The starting design was a 63-residue minibinder modelled against dTTP/UTP pyrophosphatase from Deinococci, with its first and third helices resting on the target. All structures and the effects of all mutations were predicted computationally, not measured.

Target sequence: MDPRIVLASRSPRRLALLVSIGLDVEVAPADVPETRGAGEPPSDMVARLARDKARAVAERFTGALVIAADTTVAIDDEVLEKPRDAHENTAFLRRLAGRTHVVHTGHCLMLDGRSAREVRTTEVRFRPLDDAEIGWYVASGEGLDKAGGYAVQGLGACLVDTIAGCYTNVVGLSLPSVIASARGLGVRLV

Starting design: NDDDGGDEEEEDNKLFEEAIEIIKENWPSYKAVMERLASEEPGRMSEDEFIAYARNRYKRYRQ

Predicted starting complex, target first:
């Protein structure tokens, strides 16, 4: 079975991940509200948003395998979104330094009215950071468009001590989760 | 101050090229992912070969 594959995301990192394993992927971003519900745990939030995105796109693409995801960074059950500016980016890195935080990605795949859903959670530990290192990283601008204020690739690789879980989950989409979920729907991606 | 509605094909092309640049900038990481998750078959593509392959497939589906 060889359906069209549609990514319900405009994230270039998610597209890069899927392209990197040889998939031919069409992009169709979902236009859904990305707001957190009152008191909603971060893992429930990403599951809901991934599902909503998949449903919205699946209506437009009969017979396609739709892949949707939503990713968040949390520490102390608090979501760290994209920093508004360099000052907030600095504050985020101070909170993350020397500690373990989590990256949650909700995944929802849909094909012909069936769905497969998974939340993948990965622990990321930062090494201790001093103010000069934080200043250096924030000055690069690399973290301004990223949840938690950092990228695991590029310069942000210098901040991360250990990862316990799925590396691609931290980038933005767990490829093992997507491959397994597609198999559950009868589609062999690799 | 209104968007002109945009050329969706141009936006898609720009997003694809951004994804290609991410792959190129982080090739060792993406190569490691491919080797772990994809076939163990010999003859895996070089960076240049993969980028050419990916671009060719993208164009074919946009004709």
């Amino acid at each position: 079975m060889d359906p069209r594959i549609v990514l319900a995301s405009r994230s270039p990192r998610r597209l890069a991940l899927l392209v990197s394993i040889g998939l031919d992927v069409e992009v169709a971003p979902a236009d859904v509200p990305e707001t957190r519900g009152a008191g909603e745990p971060p893992s429930d939030m990403v599951a809901r948003l991934a599902r909503d995105k998949a449903r919205a796109v699946a209506e437009r693409f009969t017979g396609a395998l739709v892949i949707a995801a939503d990713t968040t960074v949390a520490i102390d059950d608090e979501v760290l979104e994209k920093p508004r500016d360099a000052h907030e980016n600095t504050a985020f890195l101070r909170r993350l330094a020397g500690r373990t935080h989590v990256v949650h990605t909700g995944h929802c795949l849909m094909l012909d009215g069936r769905s497969a859903r998974e939340v993948r959670t990965t622990e990321v530990r930062f090494r201790p950071l001093d103010d000069a290192e934080i200043g250096w990283y924030v000055a690069s601008g690399e973290g301004l468009d990223k949840a938690g204020g950092y990228a695991v690739q590029g310069l942000g690789a210098c901040l991360v001590d250990t990862i316990a879980g799925c590396y691609t989950n931290v980038v933005g989409l767990s490829l093992p989760s997507v491959i397994a979920s597609a198999r559950g729907l009868g589609v062999r991606l690799v | 101050n209104d968007d002109d509605g945009g050329d969706e094909e141009e936006e898609d092309n720009k997003l694809f090229e951004e994804a290609i640049e991410i792959i190129k900038e982080n090739w060792p990481s993406y190569k490691a992912v491919m080797e772990r998750l994809a076939s163990e078959e010999p003859g895996r593509m070089s960076e240049d070969e993969f980028i050419a392959y990916a671009r060719n497939r993208y164009k074919r589906y946009r004709q």

Along binder helix 1, L15, A19, I22, I23, Y30 and M34 covered a largely nonpolar stretch of the target between P12 and S20, while binder L37 reached target L175 and I179. From helix 3, F50 lay against target V19 and S20, and R57 and Y61 made polar contacts with target D24.

The first mutant changed I to L at position 23, and its predicted affinity was lower than that of the starting design. The isoleucine, in helix 1, had rested on target A16 and V19. The mutant gave no reliable pose, so a preference for isoleucine's branching over leucine's could only be inferred.

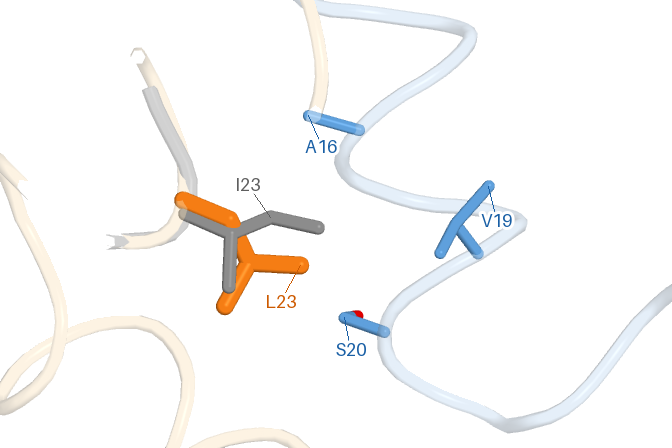
I to L at position 23, with the old side chain in gray, the new one in orange and target A16, V19 and S20 in blue. Here and below, any dashes link polar atoms that lie close in one sampled model; only those that persist from model to model count as bonds in the text.

E to Y at position 11 was flagged as likely to leave predicted affinity about unchanged. The glutamate in helix 1 had only grazed target R10, whereas the tyrosine lay against it and formed a hydrogen bond. Binder S29 also gained a hydrogen bond to target Y167. The added contacts brought no clear benefit, and the mutation was not kept.

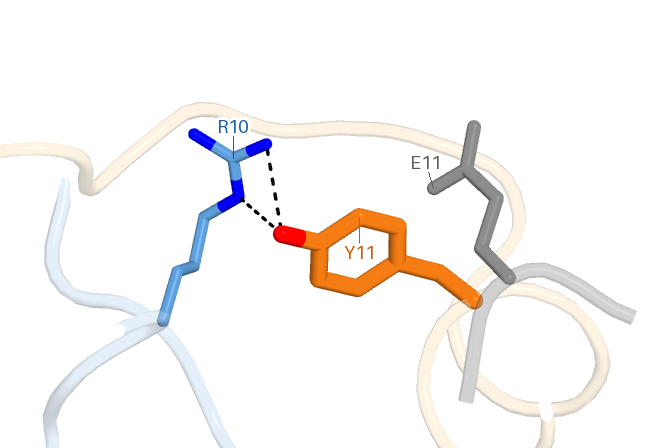
E to Y at position 11, shown with target R10.

With N to R at position 26 in place, predicted binding fell sharply. The asparagine in helix 1 had sat against target Q153, and the mutant could not be placed with confidence. A long, charged side chain may have been hard to accommodate beside this target loop.

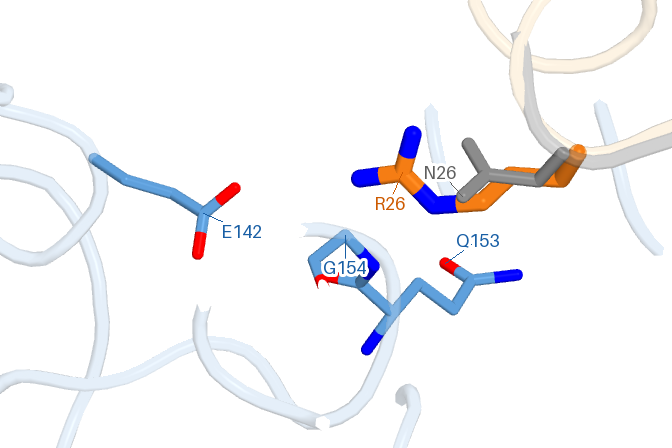
N to R at position 26, shown with target E142, Q153 and G154.

With the starting design still the baseline, Y to W at position 30 lowered the expected affinity. The tyrosine had nestled against target A16, L17 and S20. No dependable pose emerged for tryptophan, whose larger ring system possibly did not fit between binder helix 1 and the target helix.

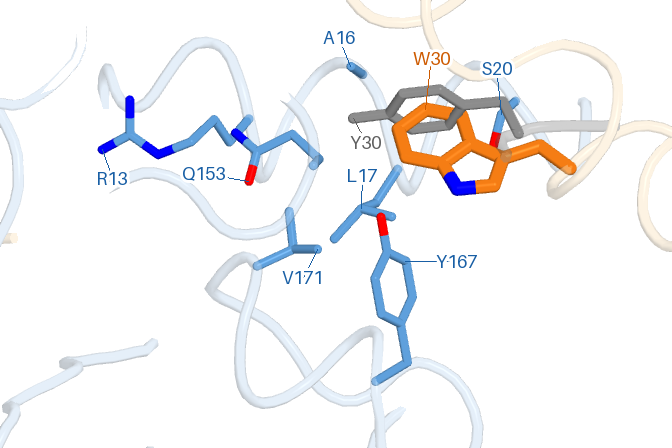
Y to W at position 30, shown with target R13, A16, L17, S20, Q153, Y167 and V171.

The mutant carrying L to Y at position 37 had a much higher predicted affinity than the running best. From the end of helix 1, the tyrosine kept leucine's contacts with target L175 and I179 and added P176. Elsewhere, binder Y61 gained a hydrogen bond to target E26. Aromatic rings pack well against proline, and this one probably covered the nonpolar patch more fully. This mutant became the running best.

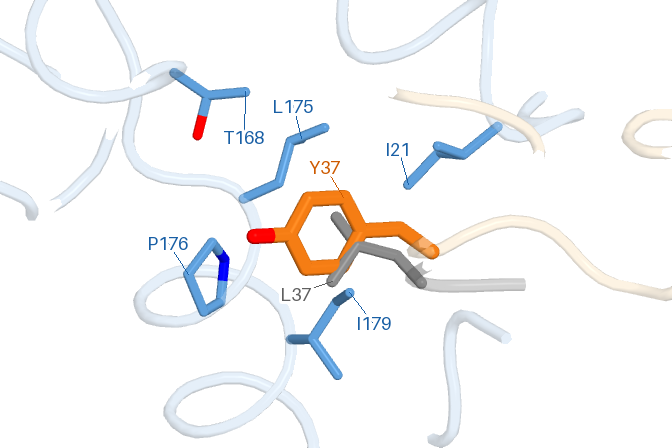
L to Y at position 37, shown with target I21, T168, L175, P176 and I179.

F to V at position 16 was flagged for a large predicted loss of affinity. The phenylalanine had extended from helix 1 to target V19, while valine only brushed target L15. Valine was presumably too short to preserve that hydrophobic packing.

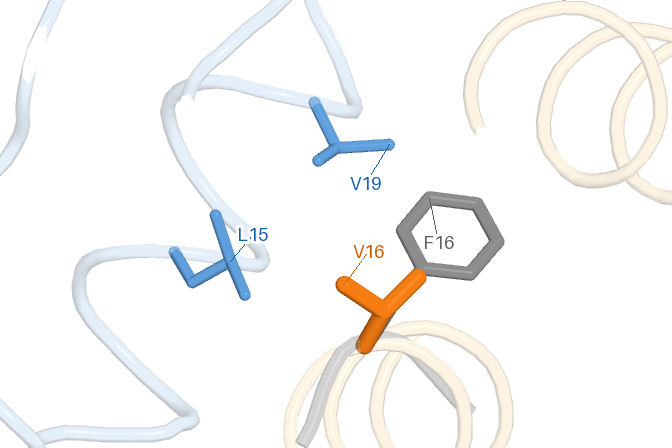
F to V at position 16, shown with target L15 and V19.

With Y to W at position 58 in place, modelled binding rose. The tyrosine in helix 3 had made no consistent contact with the target, whereas tryptophan just reached target L15 and V25. The larger ring may have begun to cover these nonpolar residues, although the contacts were light. W58 joined Y37 in the running best.

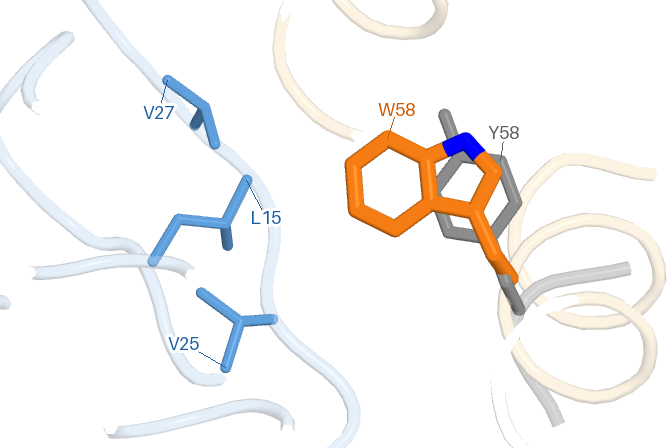
Y to W at position 58, shown with target L15, V25 and V27.

Against that new baseline, M to L at position 34 greatly lowered the computed affinity. Both side chains met target S20 from helix 1, and binder Y37 even gained a contact with target I21, so the contacts did not explain the loss. The flexible, unbranched methionine perhaps fitted the space better.

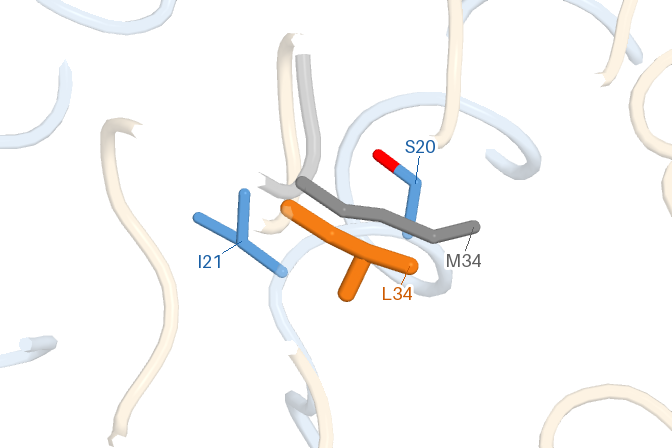
M to L at position 34, shown with target S20 and I21.

For A to Y at position 38, predicted affinity was far below that of the running best. The alanine, in the loop after helix 1, had touched target I21. Tyrosine kept this contact and added a hydrogen bond to the same residue's backbone, but binder Y37 lost its packing against target L175 and P176. The extra bulk seemingly displaced the neighbouring ring, at a cost the new bond did not repay.

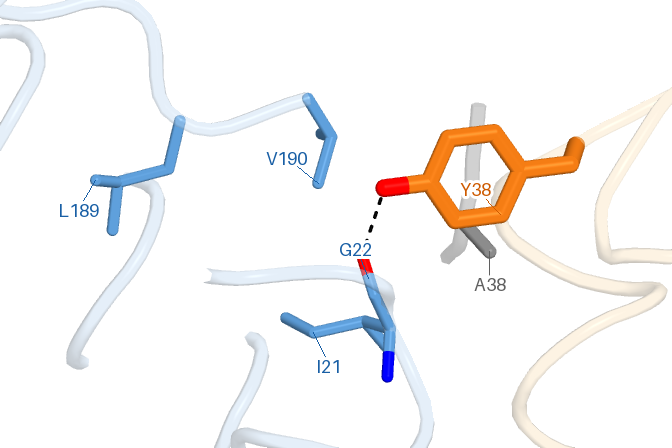
A to Y at position 38, with the old binder laid onto the new pose and target I21, G22, L189 and V190 drawn.

F to P at position 16 was flagged for a steep drop in expected affinity. The mutation removed the ring that had rested on target V19, and no trustworthy pose was obtained. Proline is short and also lacks the backbone hydrogen that a helix needs, so it may have disturbed helix 1 as well.

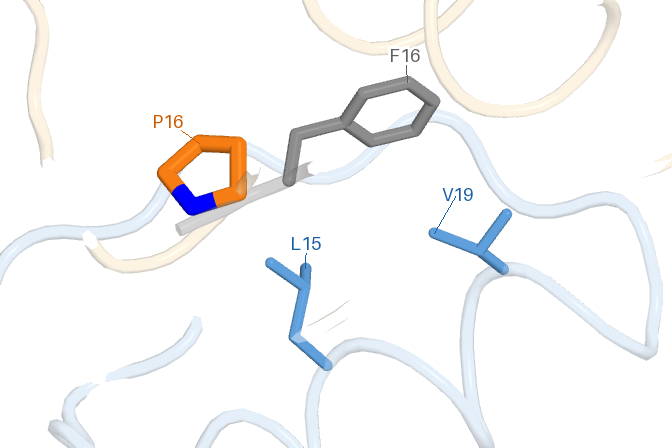
F to P at position 16, shown with target L15 and V19.

With F to V at position 16 tried again, now alongside W58, predicted binding fell steeply. This time the mutant had no well-defined placement on the target. Every replacement at this position was consistent with a need for a large hydrophobic side chain reaching target V19.

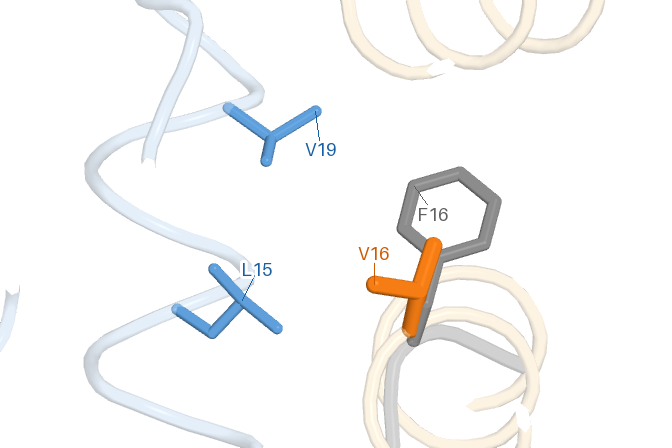
F to V at position 16, drawn again with target L15 and V19.

Relative to the running best, R to N at position 57 lowered the modelled affinity. From helix 3, the arginine had formed a salt bridge with target D24 and a hydrogen bond to the backbone of target G22. Asparagine still touched and hydrogen-bonded to D24, but it had no charge and lost the G22 bond, which probably weakened this anchor. Binder S29 also lost its contact with target Y167, and binder Y61 its hydrogen bond to target E26.

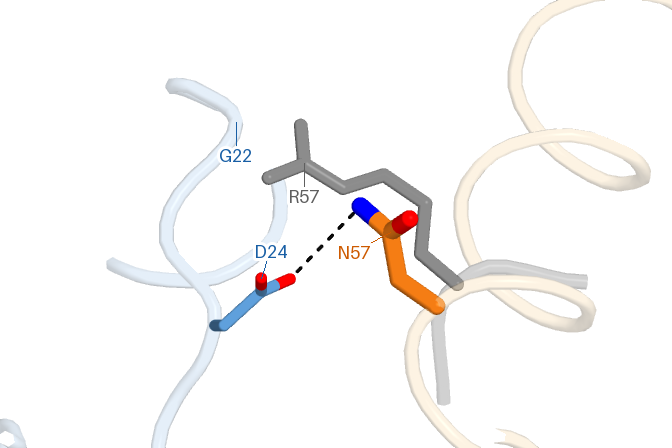
R to N at position 57, shown with target G22 and D24.

The mutant with E to V at position 18 had about the same predicted affinity as the running best. Both residues leaned on target P12 from helix 1, suggesting that this contact did not depend on charge. The glutamate was retained.

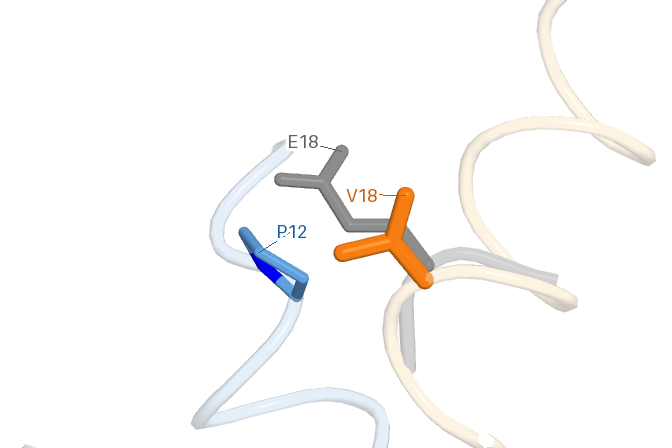
E to V at position 18, shown with target P12.

R to T at position 57 was flagged for a predicted loss of affinity. Threonine stayed in contact with target D24 but made neither the salt bridge nor the bond to target G22, and binder Y61 again lost its hydrogen bond to target E26. As with asparagine, a short neutral residue apparently could not replace arginine's reach and charge.

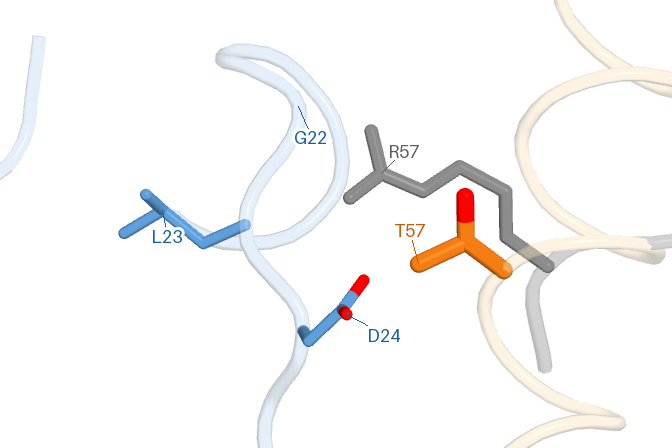
R to T at position 57, shown with target G22, L23 and D24.

With Y to M at position 37 in place, computed binding fell by a wide margin. Methionine settled against target I21 instead of the L175, P176 and I179 patch that tyrosine had covered. Binder Y61 gained a contact with target V25 but lost its hydrogen bond to target E26. Together with the earlier leucine, this suggested that the patch favored an aromatic ring over an aliphatic chain.

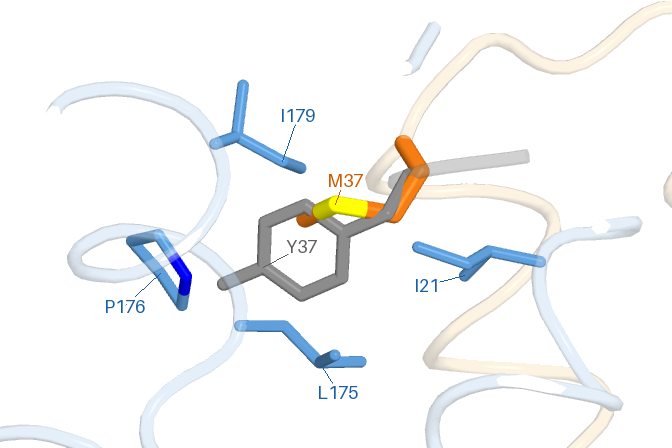
Y to M at position 37, shown with target I21, L175, P176 and I179.

With the running best as the baseline, P to I at position 42 raised the predicted affinity. The proline in helix 2 had skimmed target S20 and G22, and isoleucine added an equally light touch on target I21. Such faint contacts explained little, although extra nonpolar surface or a more regular helix may have helped. The mutation was kept.

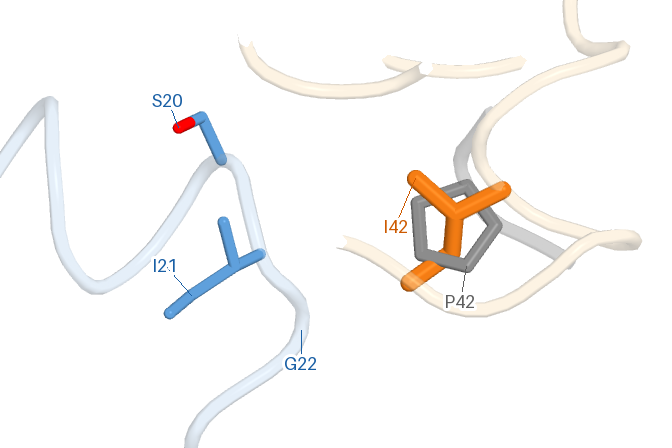
P to I at position 42, shown with target S20, I21 and G22.

The best design overall combined L to Y at position 37, Y to W at position 58 and P to I at position 42. Its predicted binding was far better than that of the starting design, and its interface was modelled with confidence.

Final design: NDDDGGDEEEEDNKLFEEAIEIIKENWPSYKAVMERYASEEIGRMSEDEFIAYARNRWKRYRQ

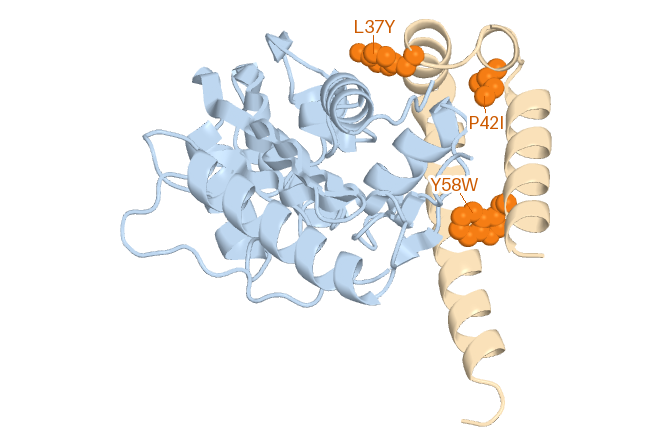
The whole final complex, with the target in pale blue, the binder in pale orange and the side chains that differ from the start as orange spheres.

Taken together, the predictions favored a closely fitted hydrophobic face against the target stretch from P12 to I21. Binder L15, F16, A19, I22, I23, Y30, M34 and F50 supplied it, although positions 15, 19, 22 and 50 were never varied. On either side of this face, the models preferred an aromatic tyrosine at position 37 over target L175, P176 and I179, and a long, positive arginine at position 57 against target D24, with binder Y61 bonding to target E26 nearby. At the rim, tryptophan at position 58 and isoleucine at position 42 were favored, while the mutations tried at positions 11 and 18 made little difference.

The predictions argued against shrinking binder F16, replacing R57 with a short neutral residue, or adding bulk at positions 26, 30 and 38. Even leucine was disfavored in place of I23 or M34, which suggested that this target required the shape of each side chain to match as well as its hydrophobicity.